Target, a 2Fe-2S ferredoxin-type domain-containing protein from Lacimicrobium: MTAIRFIQPDGNAITINAESGVSLMVAAQENDLPGMAAICGGCCSCGTCHVQLPPESAEKVPAPYVGEQQILAQLPTATSGSRLACQVVVTDALENISVQLLEP

Starting design, a 68-residue minibinder: DAFEEMLRRWRREVEELRREASSEALREQVERMEEIIEIARRKGPSSERKMARNFEHNLGMYMILKNQ

Here is the predicted structure of the unmutated complex.
Amino acid sequence: MTAIRFIQPDGNAITINAESGVSLMVAAQENDLPGMAAICGGCCSCGTCHVQLPPESAEKVPAPYVGEQQILAQLPTATSGSRLACQVVVTDALENISVQLLEP
Amino acid sequence: DAFEEMLRRWRREVEELRREASSEALREQVERMEEIIEIARRKGPSSERKMARNFEHNLGMYMILKNQ
């Protein structure tokens, strides 16, 4: 289990213990996080699972692959810390990272 | 059983996607889907719902990249 802090759009933080091997999106959905459910709706194929990683958290996460970068480049709100939650696999290396959920 | 049938179906589907993959982005996505199948196999039947969500989202991403 890996502790991950999800920061809601209103600034409230909820920490969950995520199972290794699932994505950040699945981990959030399994814990019924309100911000993730509102943003993603259960489908990441259209880029709706867009989250932002603060710089210190982004350092601990492997860089996005070419396909993820291509999708993120199409999102007008993407920044240098942007990721697709369905593409970030939970590992022990991600202990205590923060993930900023975005407004729907 | 239903879980093993699901894994066999995913393997066949991913093999077809690999044969069709014409770009680096598509080949990377196939590799991620193959990893999901292996993780699901190791976790066993209790992981079916979680790993099916992972797989379906990554298949959706493959299709988006294919159409770019």

The site ran from target loop residues E19–S23 and helical M25–E30 across to Y65–Q74 and L84–V89, and faced binder helices 2 and 3. All structures and outcomes were computed, so experiments might show different effects on binding.

## Design 1

M61R and L65F changed helix 3, where M61 had packed against target G67, E68, I71 and Q87, and L65 against G67 and I71. The predicted effect on binding was strongly unfavorable. The model could not place the binder reliably; added charge or bulk may have disrupted this patch.

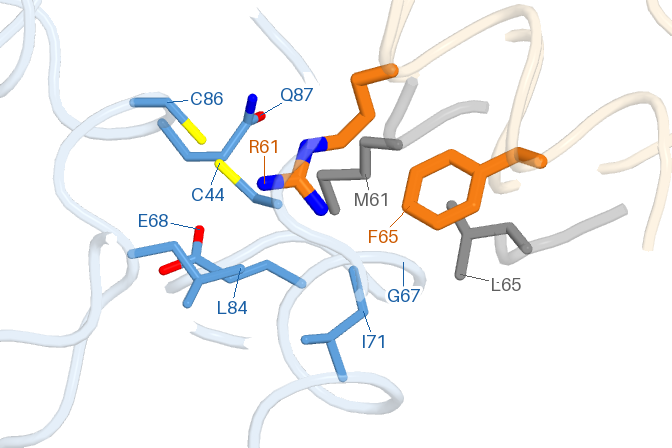
M61R and L65F near target G67, E68, I71 and Q87, with old side chains gray, new ones orange and target residues blue. Only one of the repeated predictions is pictured each time, with dashes for its possible hydrogen bonds; the text counts only contacts that most of the models share.

## Design 2

K50H and M61H replaced that methionine and a lysine that had paired with target E19 and lain across V22, V26 and E30. By the model's reckoning, this was a far weaker binder than the incumbent. No dependable pose emerged. Rigid rings perhaps fitted poorly where flexible chains had lain.

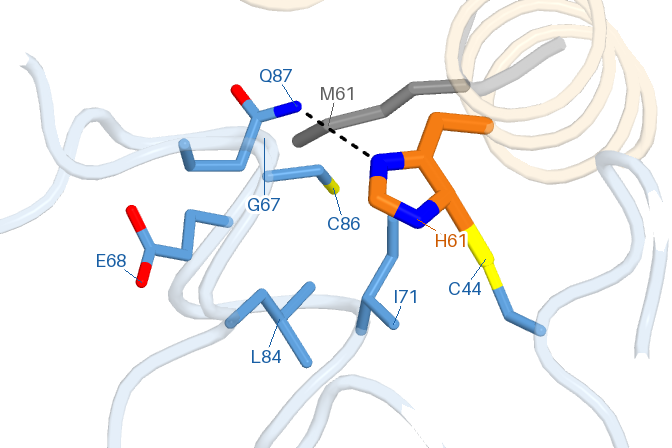
M61H near target G67, E68, I71 and Q87.

## Design 3

E24D and Q68D shortened residues that had grazed target V66 and target Q70, I71 and Q74, respectively. The variant was predicted to underperform the incumbent. Neither aspartate held a contact, and binder E28 and H57 lost target Y65 and C44, suggesting that peripheral changes could shift the interface.

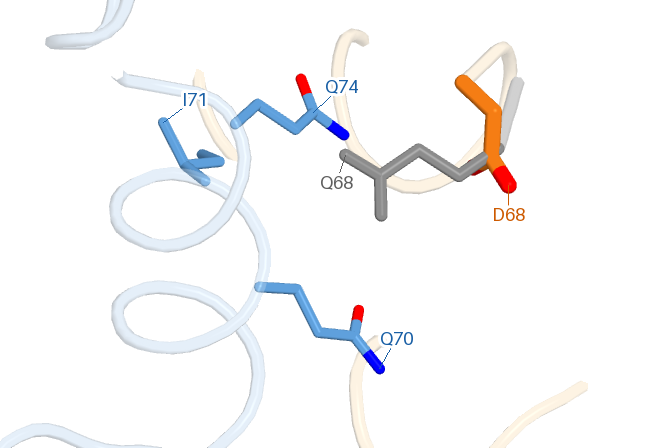
Q68D near target Q70, I71 and Q74.

## Design 4

K43Y, K50V, N54E and L65Q replaced both lysines paired with target E19, an asparagine hydrogen-bonded to target S23, and the leucine on target G67 and I71. Predicted binding stayed about level, and the incumbent was kept. The E19 salt bridges vanished, but binder Y43 retained a hydrogen bond to the target S20 backbone. Binder E54 bonded to target S23 and packed on V22 and V26, possibly compensating.

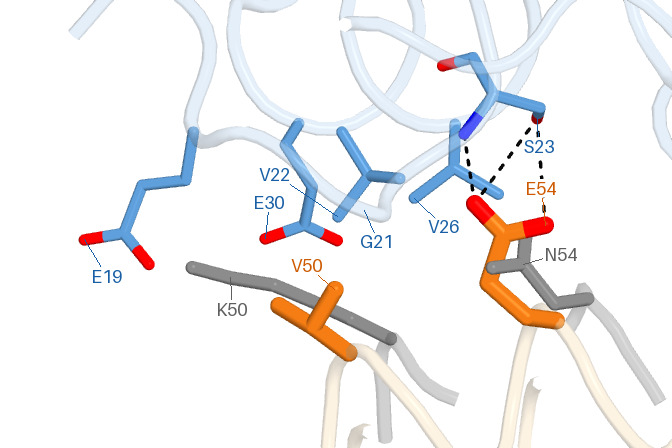
N54E and K50V near target E19, V22, S23 and V26.

## Design 5

I39T altered a helix 2 residue resting on target G21, and R53L removed a helix 3 hydrogen bond to target Q29. The computed effect was favorable, and both mutations entered the incumbent. Binder T39 only skimmed target G21, while L53 settled on target V26. Covering that valine with a nonpolar side chain may have helped, though neither mutation was tested alone.

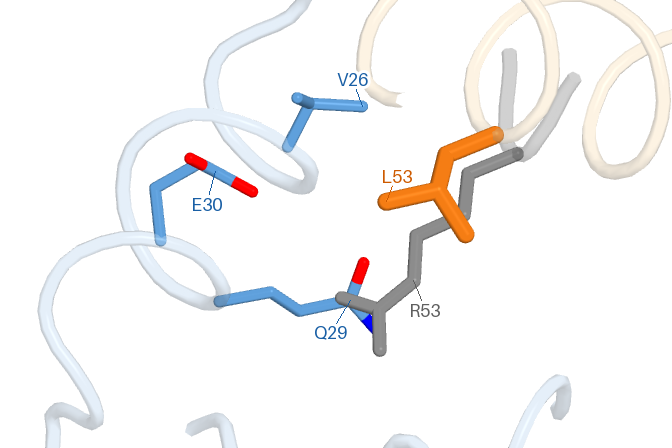
R53L near target V26, Q29 and E30.

## Design 6

E35A changed a helix 2 residue without lasting target contact; N54Q lengthened one that had hydrogen-bonded to target G21 and S23 and touched V22. The model rated this a stronger binder, and it became the incumbent. Binder Q54 kept the backbone hydrogen bonds and added packing on target S23 and V26, while T39 and L53 gained target G21 and Q29. The longer amide plausibly bridged loop and helix better, although E35A may have contributed.

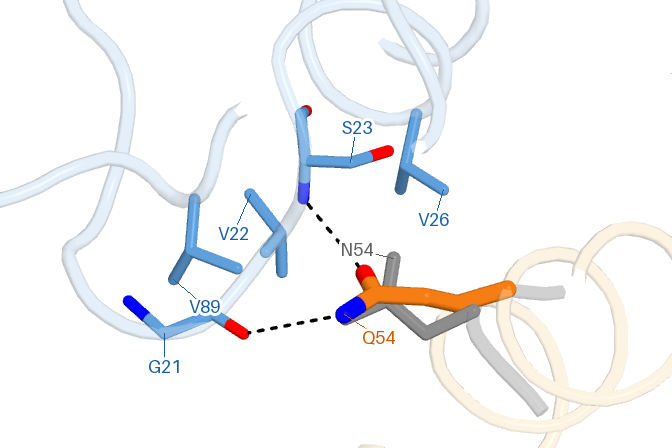
N54Q near target G21, V22, S23 and V26.

## Design 7

Q54F and M61R replaced that glutamine and the methionine, which by then also reached target L84. The variant fell far short of the incumbent in prediction. Its placement was uncertain. Phenylalanine could not supply the glutamine's hydrogen bonds, but arginine at 61 was an equally plausible cause.

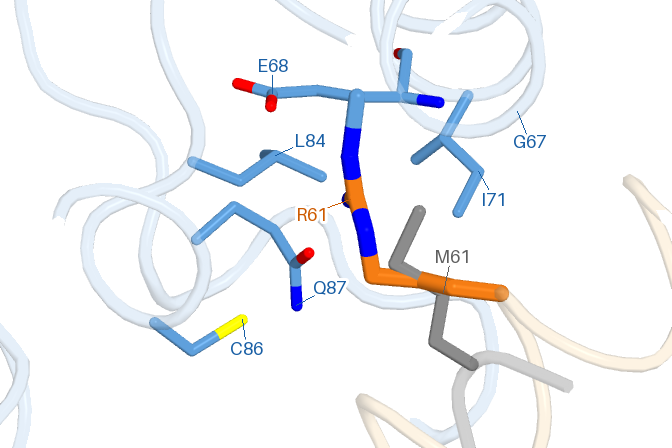
M61R near target E68, I71, L84 and Q87.

## Design 8

E24D and A25L altered residues on target V66, K50Q removed a partner of target E19, and M61S shortened the methionine on target I71, L84 and Q87. Modelled binding dropped sharply. Binder L25 reached target V66 and G67, but D24 disengaged, Q50 formed no salt bridge, and S61 merely brushed target I71 and Q87. Serine was probably too small to fill the methionine's place.

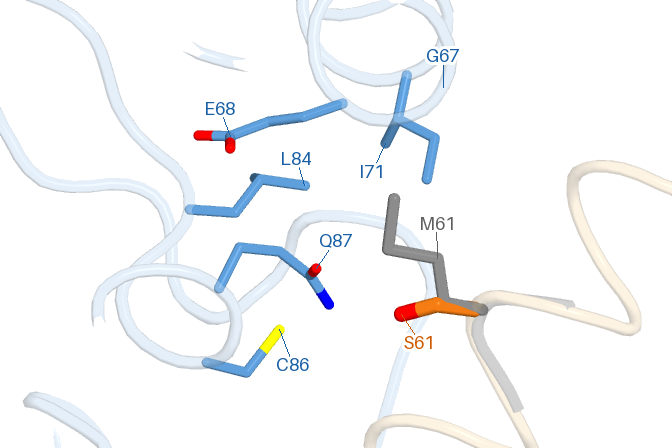
M61S near target E68, I71, L84 and Q87.

## Design 9

E28A, F55W, H57N and I64A were combined. Binder E28 had contacted target Y65 and V66, H57 target M25, and I64 target I71; F55 had no persistent contact. The prediction was favorable, and all were carried forward. Binder A28 and N57 kept target Y65 and M25, A64 grazed I71, and W55 remained uninvolved. Binder Q29 gained a hydrogen bond to target Y65. Smaller side chains may have improved the seating, but the contacts did not single out a cause.

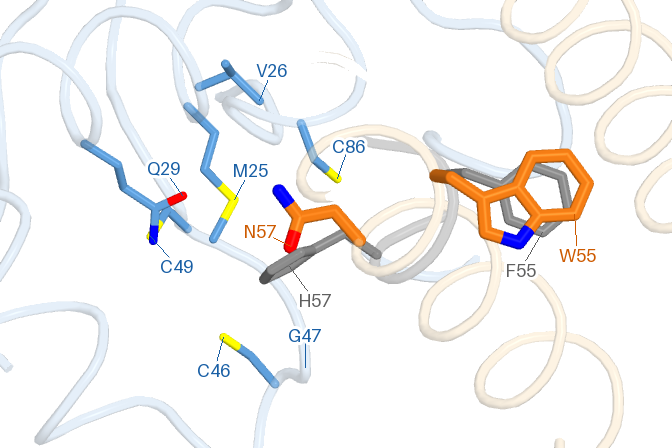
H57N and F55W near target M25, V26 and C86.

## Design 10

L53F, Q54H, M61R and A64L all lay in helix 3. The old residues had touched, respectively, target E30, the G21–V26 stretch, a patch now including T48, Y65, I71 and L84, and marginally I71. By the model's estimate, this binder was much weaker than the incumbent. No reliable complex was found, possibly because the larger side chains crowded the interface.

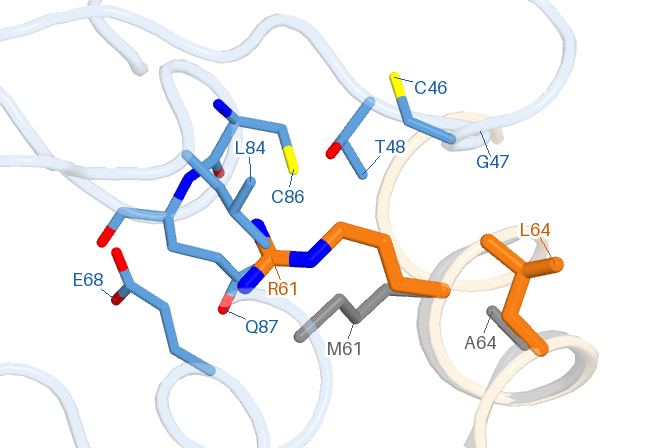
M61R and A64L, overlaid on the incumbent's pose, near target T48, E68, L84 and Q87.

## Design 11

K43E and R49Y removed salt bridges to target E19 and E30; K43 had also contacted target S20 and G21. The variant was predicted to underperform the incumbent badly. Neither new residue engaged the target, and binder A28 and Q29 lost target Y65. Since tyrosine at 43 had been tolerated in design 4, repulsion from target E19 or loss of the E30 pairing seemed likelier causes than losing the lysine itself.

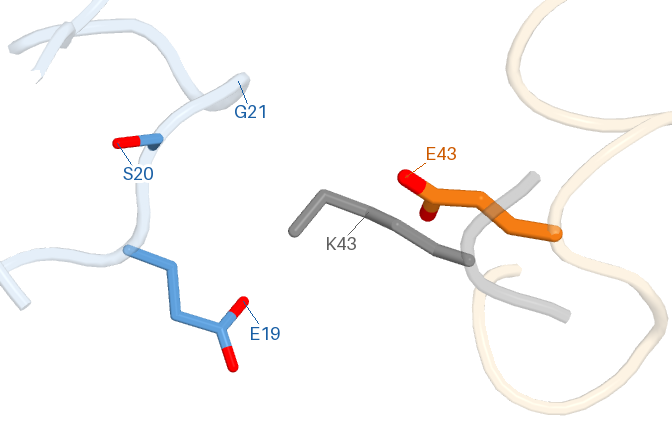
K43E near target E19, S20 and G21.

## Design 12

K50G, M51F, M61R and Q68M replaced the lysine spanning target E19 to E30, a methionine skimming target G21 and V22, the methionine on target L84, and a glutamine bonded to the target Q70 backbone. Computed binding fell steeply. The pose was unresolved, as in every design with M61R, and glycine may also have destabilized helix 3.

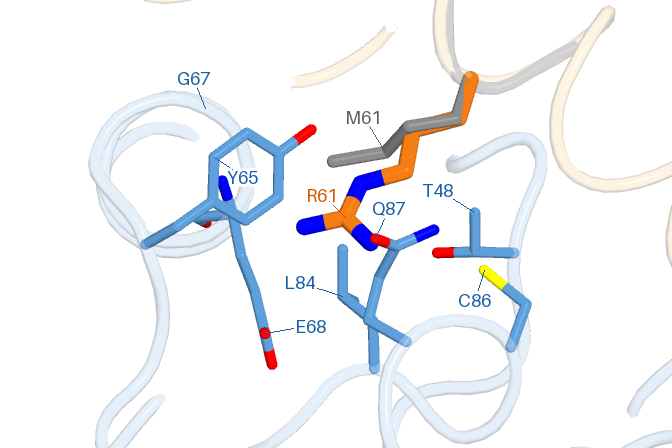
M61R, overlaid on the incumbent's pose, near target T48, Y65, L84 and Q87.

## Design 13

R49Q and L53K changed the residues on target E30, while M61L and L65F changed those on target I71 and its neighbors. The model's call was strongly unfavorable. Binder Q49 lost the E30 salt bridge, although K53 made one, and F65 added target Y65. Binder L61 retained only target Q87, suggesting that a branched hydrophobic chain could not reproduce methionine's reach.

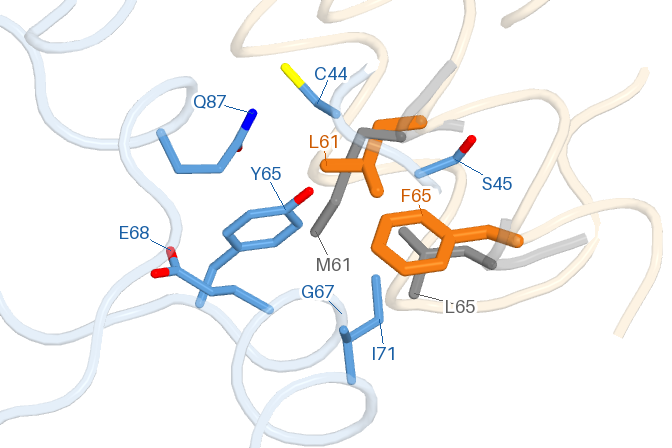
M61L and L65F near target Y65, G67, I71 and Q87.

## Design 14

A28L and R32K altered residues on target Y65, with R32 also bonded to target Q87; K50E and Q54E altered those along target E19–E30. The model judged this a far weaker binder than the incumbent. Binder L28 left target Y65, and K32 and E54 lost backbone hydrogen bonds to target Q87 and G21. Glutamate at 54 had been tolerated in design 4, so repulsion between binder E50 and target E19 was a likelier contributor.

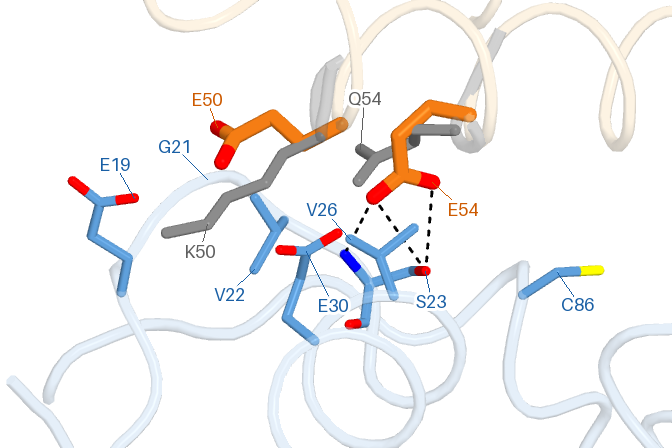
Q54E and K50E near target E19, S23, V26 and E30.

## Design 15

R32A and N58E replaced the hydrogen-bond partners of target Q87, while K50P and M51F changed residues beside target V22. The variant was expected to trail the incumbent by a wide margin. Binder E58 still bonded to target Q87 and F51 packed on G21 and V22, but A32 lost contact and P50 kept only target E30. Losing the arginine, or distorting helix 3 with proline, could have outweighed the new packing.

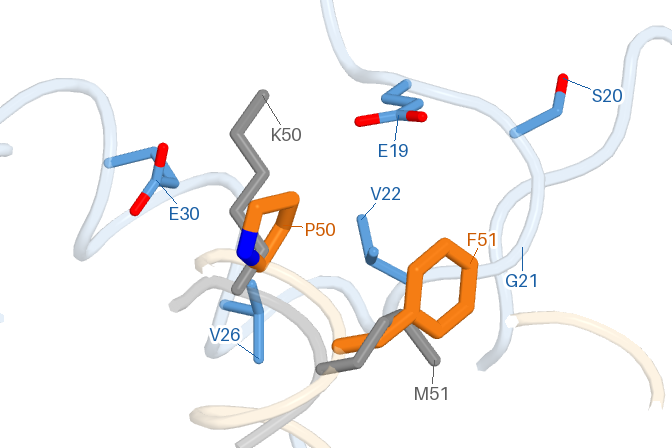
K50P and M51F near target E19, G21, V22 and E30.

## Design 16

A28P and L65H replaced the alanine on target Y65 and the leucine on target G67 and I71. Predicted binding dropped markedly. Both positions kept their partners, and binder H65 added a hydrogen bond to the target G67 backbone. The contacts thus explained little; proline may have strained helix 2.

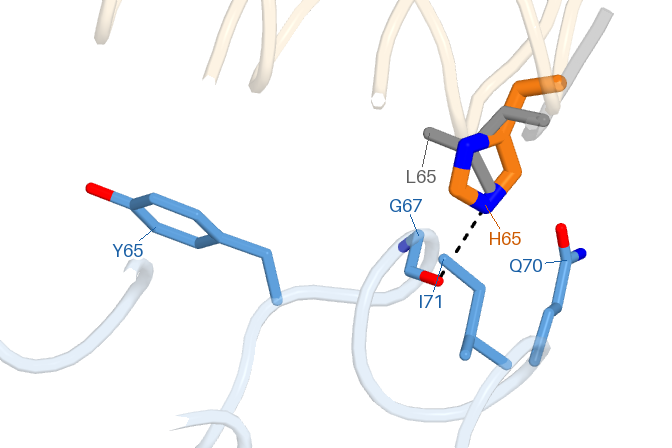
L65H near target Y65, G67 and I71.

## Design 17

R32L replaced the arginine on target Y65 and Q87, and N57M the asparagine on target M25. The computed effect was unfavorable. Binder M57 extended to target V26, G42 and C86, but L32 kept only Y65, and binder A28 and Q29 lost that tyrosine. The extra packing apparently did not repay the lost hydrogen bonds.

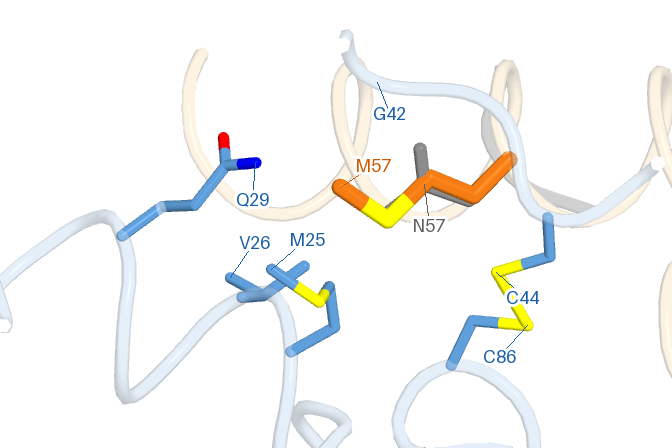
N57M near target M25, V26, G42 and C86.

## The final design

Design 9 was the best overall, with a confidently modelled interface and far better predicted binding than the start. It carried E28A, E35A, I39T, R53L, N54Q, F55W, H57N and I64A.

Final sequence: DAFEEMLRRWRREVEELRREASSEALRAQVERMEAIIETARRKGPSSERKMALQWENNLGMYMALKNQ

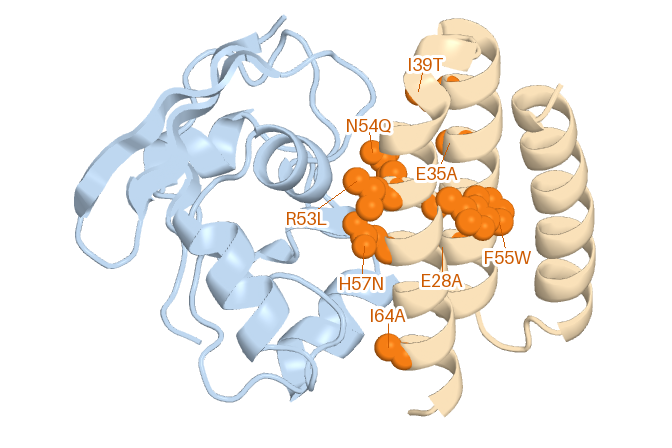
The final complex, with the target pale blue, the binder pale orange and side chains that differ from the start as orange spheres.

Mutations always came in groups, so preferences at individual positions remained inferences. The predictions favored methionine at binder position 61, against target T48, Y65, E68, I71, L84 and Q87; every design replacing it fared far worse. They also favored arginine at 32, which packed on target Y65 and hydrogen-bonded to Q87, and glutamine at 54, which bonded to the target G21 and S23 backbone while covering V22 and V26.

Around these, the favored design had basic residues at binder positions 43, 49 and 50 facing target E19 and E30, although neutral replacements at 43 and 50 were tolerated once. It had leucine at 53 and 65 and compact side chains at 28, 57 and 64. The predictions argued against acidic residues beside target E19, proline or glycine within the contacting helices, and trading hydrogen bonds to target Q87 for extra packing.